Mutating a minibinder against a Helicobacter outer membrane beta-barrel protein

Target sequence, possibly one domain of the protein: MKKLSLSLLFAAGFAMSTQAASIMGFEISPEFGLGAGQTKQTISSADTNFKDYSVFGRIWLGAFDFVVAPQIKYDFNSYSNSDDNYRNLQYGVSAGYNIGLFVARLTPYVGVNYSSFNKFYKDTTAYNAGLKLKFDLIPISLGVLYTYQKPENEGTKQEVKMQSIQALLGVHF

Starting binder, 68 residues: SAKEIAAAIRDIPDTQIAIREMEANGEDPEKIMEAKDNLLKKVRRLFELIVEFIEENGDPGKIADLFN

Folding the sequences together gives this model.
Amino acid sequence: MKKLSLSLLFAAGFAMSTQAASIMGFEISPEFGLGAGQTKQTISSADTNFKDYSVFGRIWLGAFDFVVAPQIKYDFNSYSNSDDNYRNLQYGVSAGYNIGLFVARLTPYVGVNYSSFNKFYKDTTAYNAGLKLKFDLIPISLGVLYTYQKPENEGTKQEVKMQSIQALLGVHF
Amino acid sequence: SAKEIAAAIRDIPDTQIAIREMEANGEDPEKIMEAKDNLLKKVRRLFELIVEFIEENGDPGKIADLFN
Repeated sequence: MKKLSLSLLFAAGFAMSTQAASIMGFEISPEFGLGAGQTKQTISSADTNFKDYSVFGRIWLGAFDFVVAPQIKYDFNSYSNSDDNYRNLQYGVSAGYNIGLFVARLTPYVGVNYSSFNKFYKDTTAYNAGLKLKFDLIPISLGVLYTYQKPENEGTKQEVKMQSIQALLGVHF
Repeated sequence: SAKEIAAAIRDIPDTQIAIREMEANGEDPEKIMEAKDNLLKKVRRLFELIVEFIEENGDPGKIADLFN
């Protein structure tokens, strides 16, 4: 099932990406995918690392080389004690610039998101910076994403510095 | 490891170029699809290598400091 689903998504994404890239210098490229990495929380001088898995979606809208992407991302942060696990919803906009390579396209980008949590932390603003590599011959992108936010803990009222770095694997339509 | 990541980053463009040549030469569509599936497997492996590197070596603060 997973191999068949990937093949169907691959074919559909390839066809749509090719058509979108050829129309009048405008680009519409929906993307959804998965992320994996770490979030480091720093409170005063103490650091705690969480495994950070995510699902995300974004729609790249561009005039040729400049792109903006409304985006949404849902992170599952896990620690050794499951009571400390939490989830983080982020949505906002990234902006970037497409750099054509011979067989791929590289997109550095930065963004800003509203960030909310299922527990422990108050809403905050998250800032992201990333690199996306979209392959020409398959409808797949690969990237790295850094996210910075400083939410306040609801109980202690202390700011917690959260820095995340993740690898992203996306499918383009 | 960083060496494995670098090797994969170099290998993937070479694989893509080889597929482009297969398409230009009009090779069997099934062989081309199999080559693209192999490319997908290489991209998946690179993703896994990057995740492993982050989990083993990636303090997000340290990585950000290297760029500053």

The site lay across the target's strands and neighboring loops. The binder's first helix met target loop residues F102, V103, D136 and L137. Its second lay over a largely hydrophobic surface including target F135, I138, L142 and A167 to L169, while its third reached target Y146 and I165. All structures and binding effects here were predicted, and none were measured. Each candidate was made from, and compared with, the best design so far, called the incumbent.

The first candidate changed the binder from K to F at position 36 and L to F at position 39. It underperformed badly in silico. In the second helix, L39 had rested against target I138, and K36 had grazed target L137 and I138. The candidate could not be placed reliably, perhaps because the rings crowded this loop.

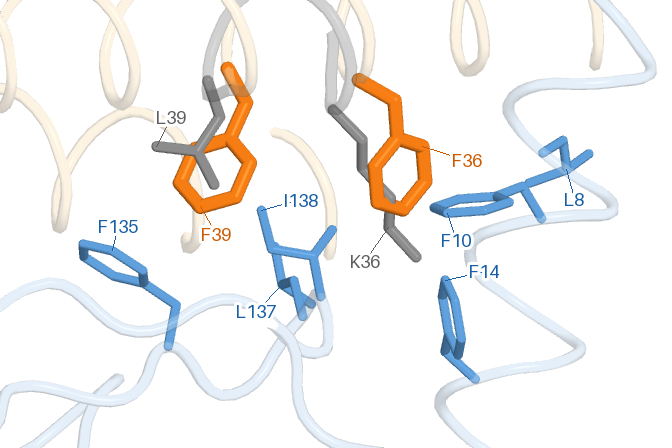
Binder K to F at 36 and L to F at 39 near target L137 and I138, with old side chains gray, new ones orange and target residues blue. Only one of the repeated predictions is pictured each time, with dashes for its possible hydrogen bonds; the text goes by what most predictions agree on, which may be fewer bonds.

Next came I to W at position 12 and L to D at position 40, which fell far below the incumbent. Binder I12 had met target F135, and binder L40 had covered target I138 and I140. No dependable pose emerged. Burying a carboxylate among isoleucines is costly, although the bulky tryptophan could also have contributed.

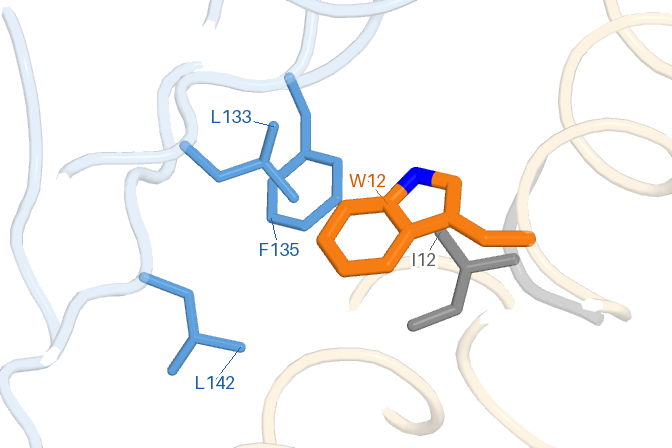
Binder I to W at 12, overlaid on the earlier pose, near target L133, F135 and L142.

V to W at position 43 with F to L at position 47 also underperformed by a wide margin. Binder V43 had touched target F135, while binder F47 had spanned target L142 and A167 to L169. The new binding mode was uncertain. Both sites stayed hydrophobic, suggesting that shape mattered too.

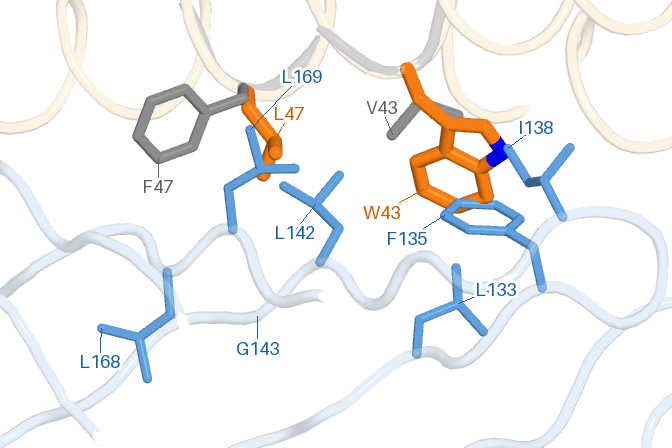
Binder V to W at 43 and F to L at 47, overlaid on the earlier pose, near target F135, L142 and L169.

G to H at position 61 and A to F at position 64, in the third helix, performed about level with the incumbent and were not kept. Binder H61 only brushed target K40, much as glycine had, and F64 lost the alanine's contact with target Y146. Binder D59 and P60 also shed some packing, so this edge appeared fairly tolerant.

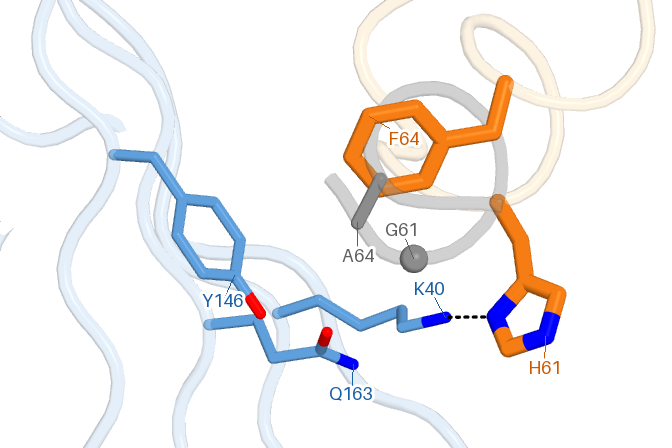
Binder G to H at 61 and A to F at 64 near target K40, Y146 and Q163.

The pairing of V to F at position 51 and E to D at position 55 did far worse in silico. Binder V51 had sat against target A36, and the backbone of binder E55 had hydrogen-bonded to target Q38. Without a trustworthy pose, the cause remained open, though a ring might not have fitted so close to the strand.

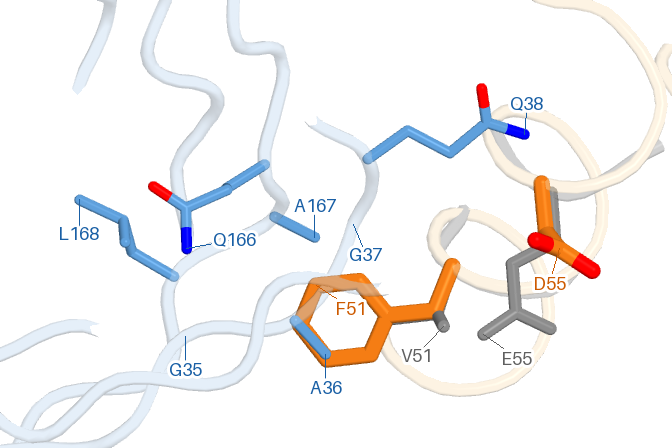
Binder V to F at 51 and E to D at 55, overlaid on the earlier pose, near target A36, G37 and Q38.

I to S at position 12 with I to V at position 19 underperformed sharply. These first-helix isoleucines had contacted target F135 and L137, respectively. Both replacements offered less nonpolar surface, which might explain why the model found no convincing placement.

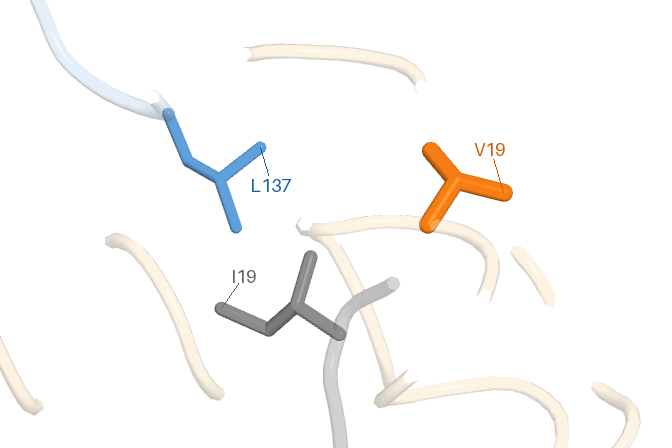
Binder I to V at 19, overlaid on the earlier pose, beside target L137.

Another candidate carried V to D at position 43 and I to V at position 50, and it trailed far behind. The binder's original residues had packed against target F135 and A167, respectively, and the new complex was unresolved. With the earlier tryptophan, this hinted that position 43 suited a compact nonpolar residue, though neither mutation was tested alone.

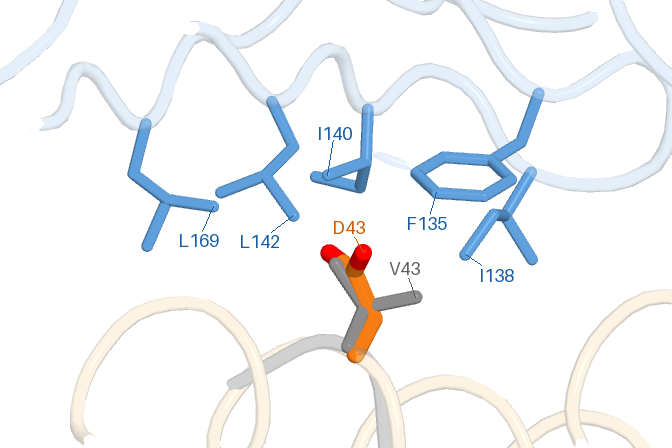
Binder V to D at 43, overlaid on the earlier pose, near target F135, I140 and L142.

Q to L at position 16, combined with E to D at position 55, underperformed in silico. Binder Q16 had lain against target V103 and L137, seemingly good neighbors for leucine, yet no reliable pose resulted. Aspartate's weaker helix propensity might have played a part, but the contacts offered no explanation.

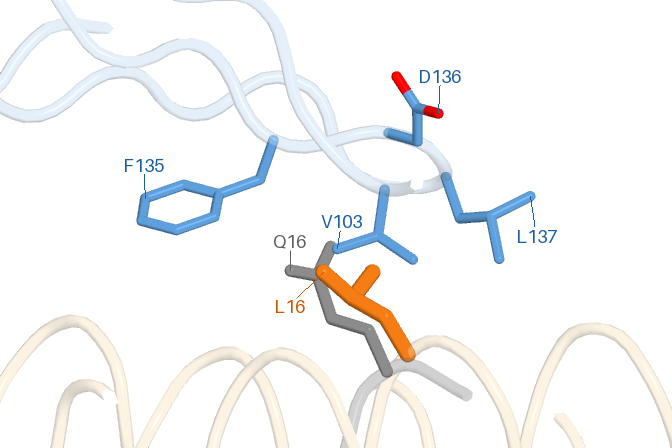
Binder Q to L at 16 near target V103, D136 and L137.

Q to L at position 16 returned with D to E at position 59, and the incumbent again outperformed the candidate. Binder D59, in a loop, had formed a salt bridge with target K40 while lying near the like-charged target D47. Glutamate kept the charge but lengthened its reach, and placement was again doubtful. Suspicion fell on the shared leucine, without proof.

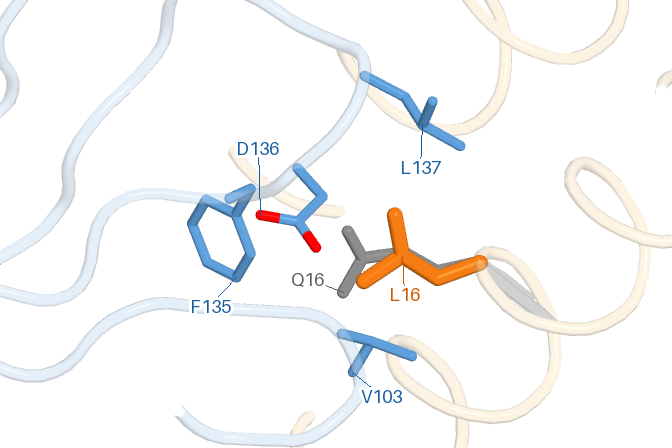
Binder Q to L at 16 beside target V103, F135, D136 and L137.

P to T at position 13 and E to M at position 23 outperformed the starting design in silico, giving a new incumbent. Binder P13 had skimmed target V103, whereas T13 made no lasting contact. Binder M23 touched target L137 as lightly as glutamate had. Contacts did not explain the gain, but removing a helical proline or a charge beside leucine might have helped.

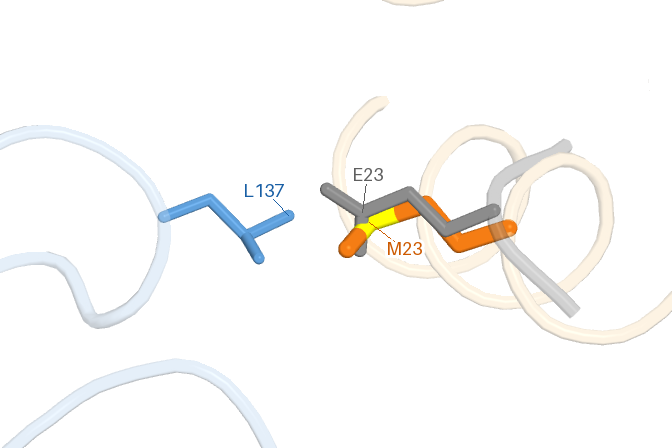
Binder E to M at 23 beside target L137.

With E to W at position 55 and G to Y at position 61, the candidate outperformed the incumbent and replaced it. Binder position 55 traded its backbone hydrogen bond to target Q38 for a bond to the backbone of target G37, and its indole packed against target G37, K51 and Y53. A flat ring plausibly suited the space over glycine. Binder Y61 turned a glancing contact into a hydrogen bond with target Q163, and binder P60 gained packing on target Y146. Either mutation could have driven the gain.

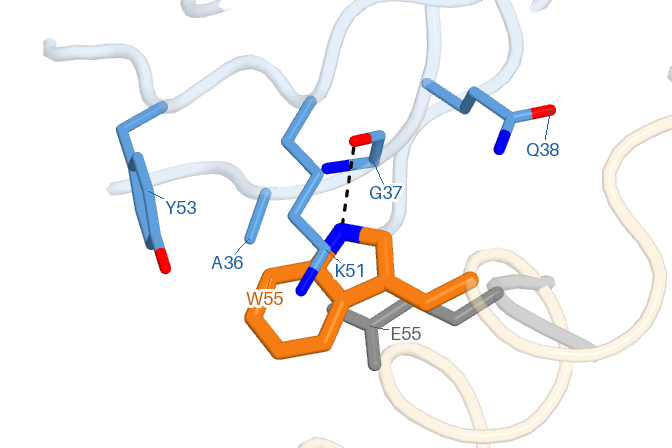
Binder E to W at 55 near target G37, Q38, K51 and Y53.

L to N at position 39 and F to W at position 47 produced a large drop in silico. Binder W47 kept the phenylalanine's partners, added target G35 and A36, and hydrogen-bonded to the backbone of target A167. However, binder N39 scarcely reached target I138, and binder Q16 and P60 lost packing on target L137 and Y146, respectively. New bonds to the target's loop backbones accompanied these shifts, so added contacts evidently did not guarantee a better fit.

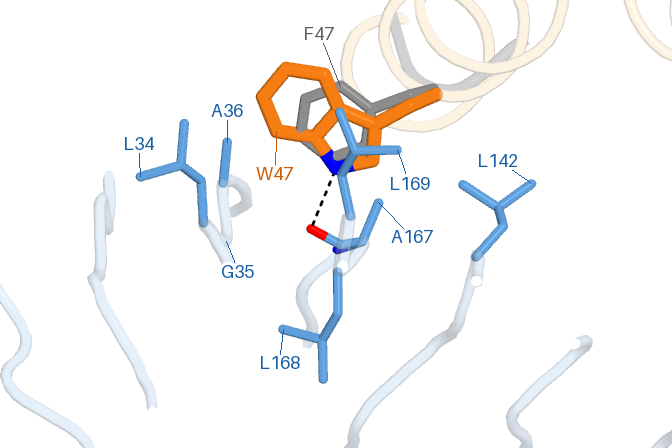
Binder F to W at 47 near target A36, L142 and A167 to L169.

A to P at position 7 with R to I at position 44 outperformed the incumbent in silico and was carried forward. Binder position 7 had no persistent target contact before or after. R44 had none either, and I44 merely grazed target L169. Removing a charge near the hydrophobic face might have helped, but the contacts revealed little.

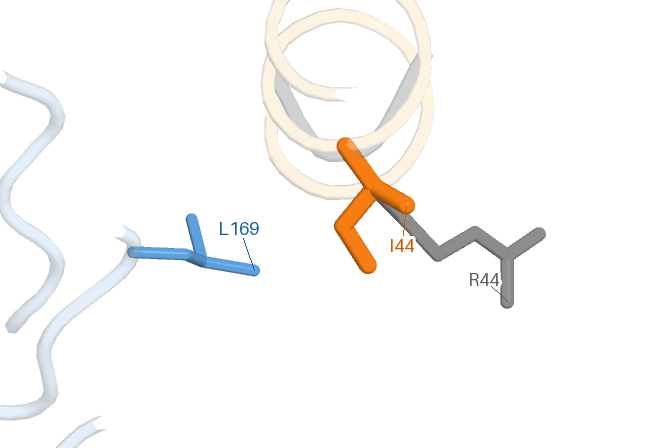
Binder R to I at 44 beside target L169.

Q to K at position 16 and D to S at position 59 underperformed. Binder K16 retained the packing on target V103 and L137, adding a salt bridge to target D136 and a hydrogen bond to the backbone of target F102. Binder S59 lost the bridge to target K40. Although binder T13 and L39 gained loop contacts, binder I12 and I63 left target F135 and I165, respectively. The losses apparently outweighed the gains.

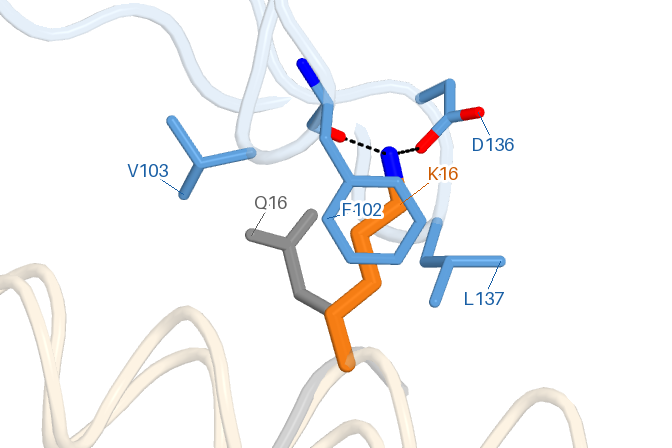
Binder Q to K at 16, with the old binder overlaid on the new pose, near target F102, V103, D136 and L137.

M to Q at position 23 with F to P at position 47 lagged far behind in silico. Binder position 23 still only brushed target L137, but P47 kept just target L142 of the ring's partners, and binder W55 lost its packing on target G37. Proline probably both emptied the center of the interface and disturbed the helix.

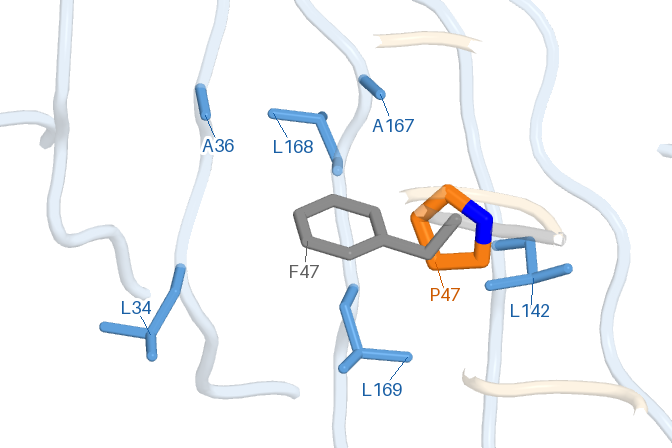
Binder F to P at 47 near target L142 and A167 to L169.

R to F at position 20 and V to E at position 51 underperformed heavily. Binder F20 preserved contact with target V103 and L137 but could not form the arginine's salt bridge with target D136. Binder E51 still met target A36, now bringing a charge against a methyl group. Either could have been costly.

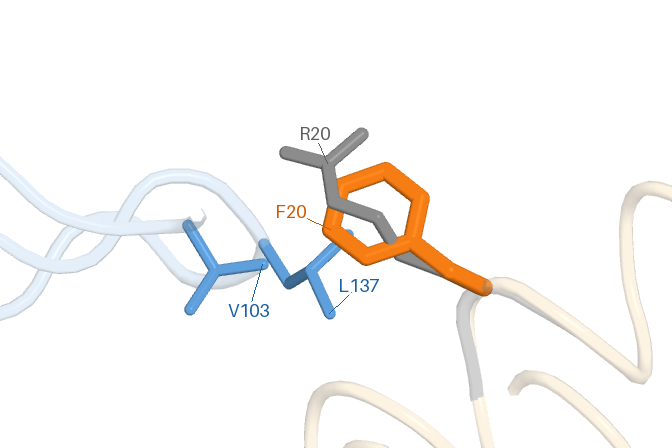
Binder R to F at 20, with the old binder overlaid on the new pose, near target V103 and L137.

The best design carried P7, T13, M23, I44, W55 and Y61. It far outperformed the start in silico, with a confidently predicted interface.

Final sequence: SAKEIAPAIRDITDTQIAIREMMANGEDPEKIMEAKDNLLKKVIRLFELIVEFIWENGDPYKIADLFN

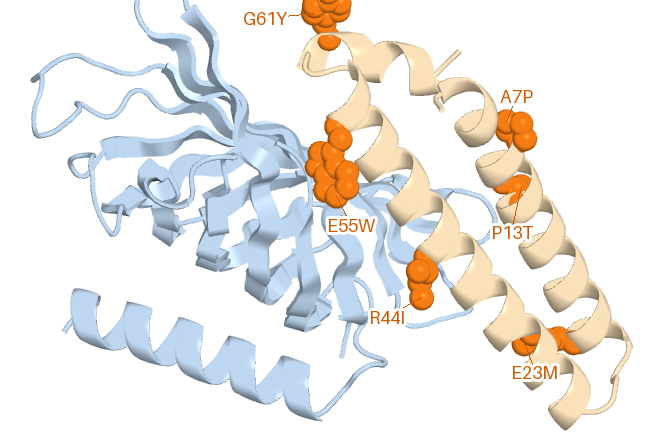
The final complex, with the target pale blue, the binder pale orange and the side chains differing from the start as orange spheres.

Mutations always came in pairs, so individual preferences remained inferences. Overall, the predictions favored a well-fitted hydrophobic second helix: binder L39 and L40 against target I138, compact V43 against target F135 and L142, F47 across target L142 and A167 to L169, I50 against target A167, and small V51 over target A36. Binder I12 and I19 supplied aliphatic cover for target F135 and L137, with glutamine preferred at position 16.

Around that core, the predictions favored binder W55 over target G37, K51 and Y53, and salt bridges from binder R20 to target D136 and binder D59 to target K40. They disfavored designs that put acids at binder positions 40, 43 or 51, added bulky rings to the core, shrank its nonpolar side chains, replaced F47 or gave up either salt bridge.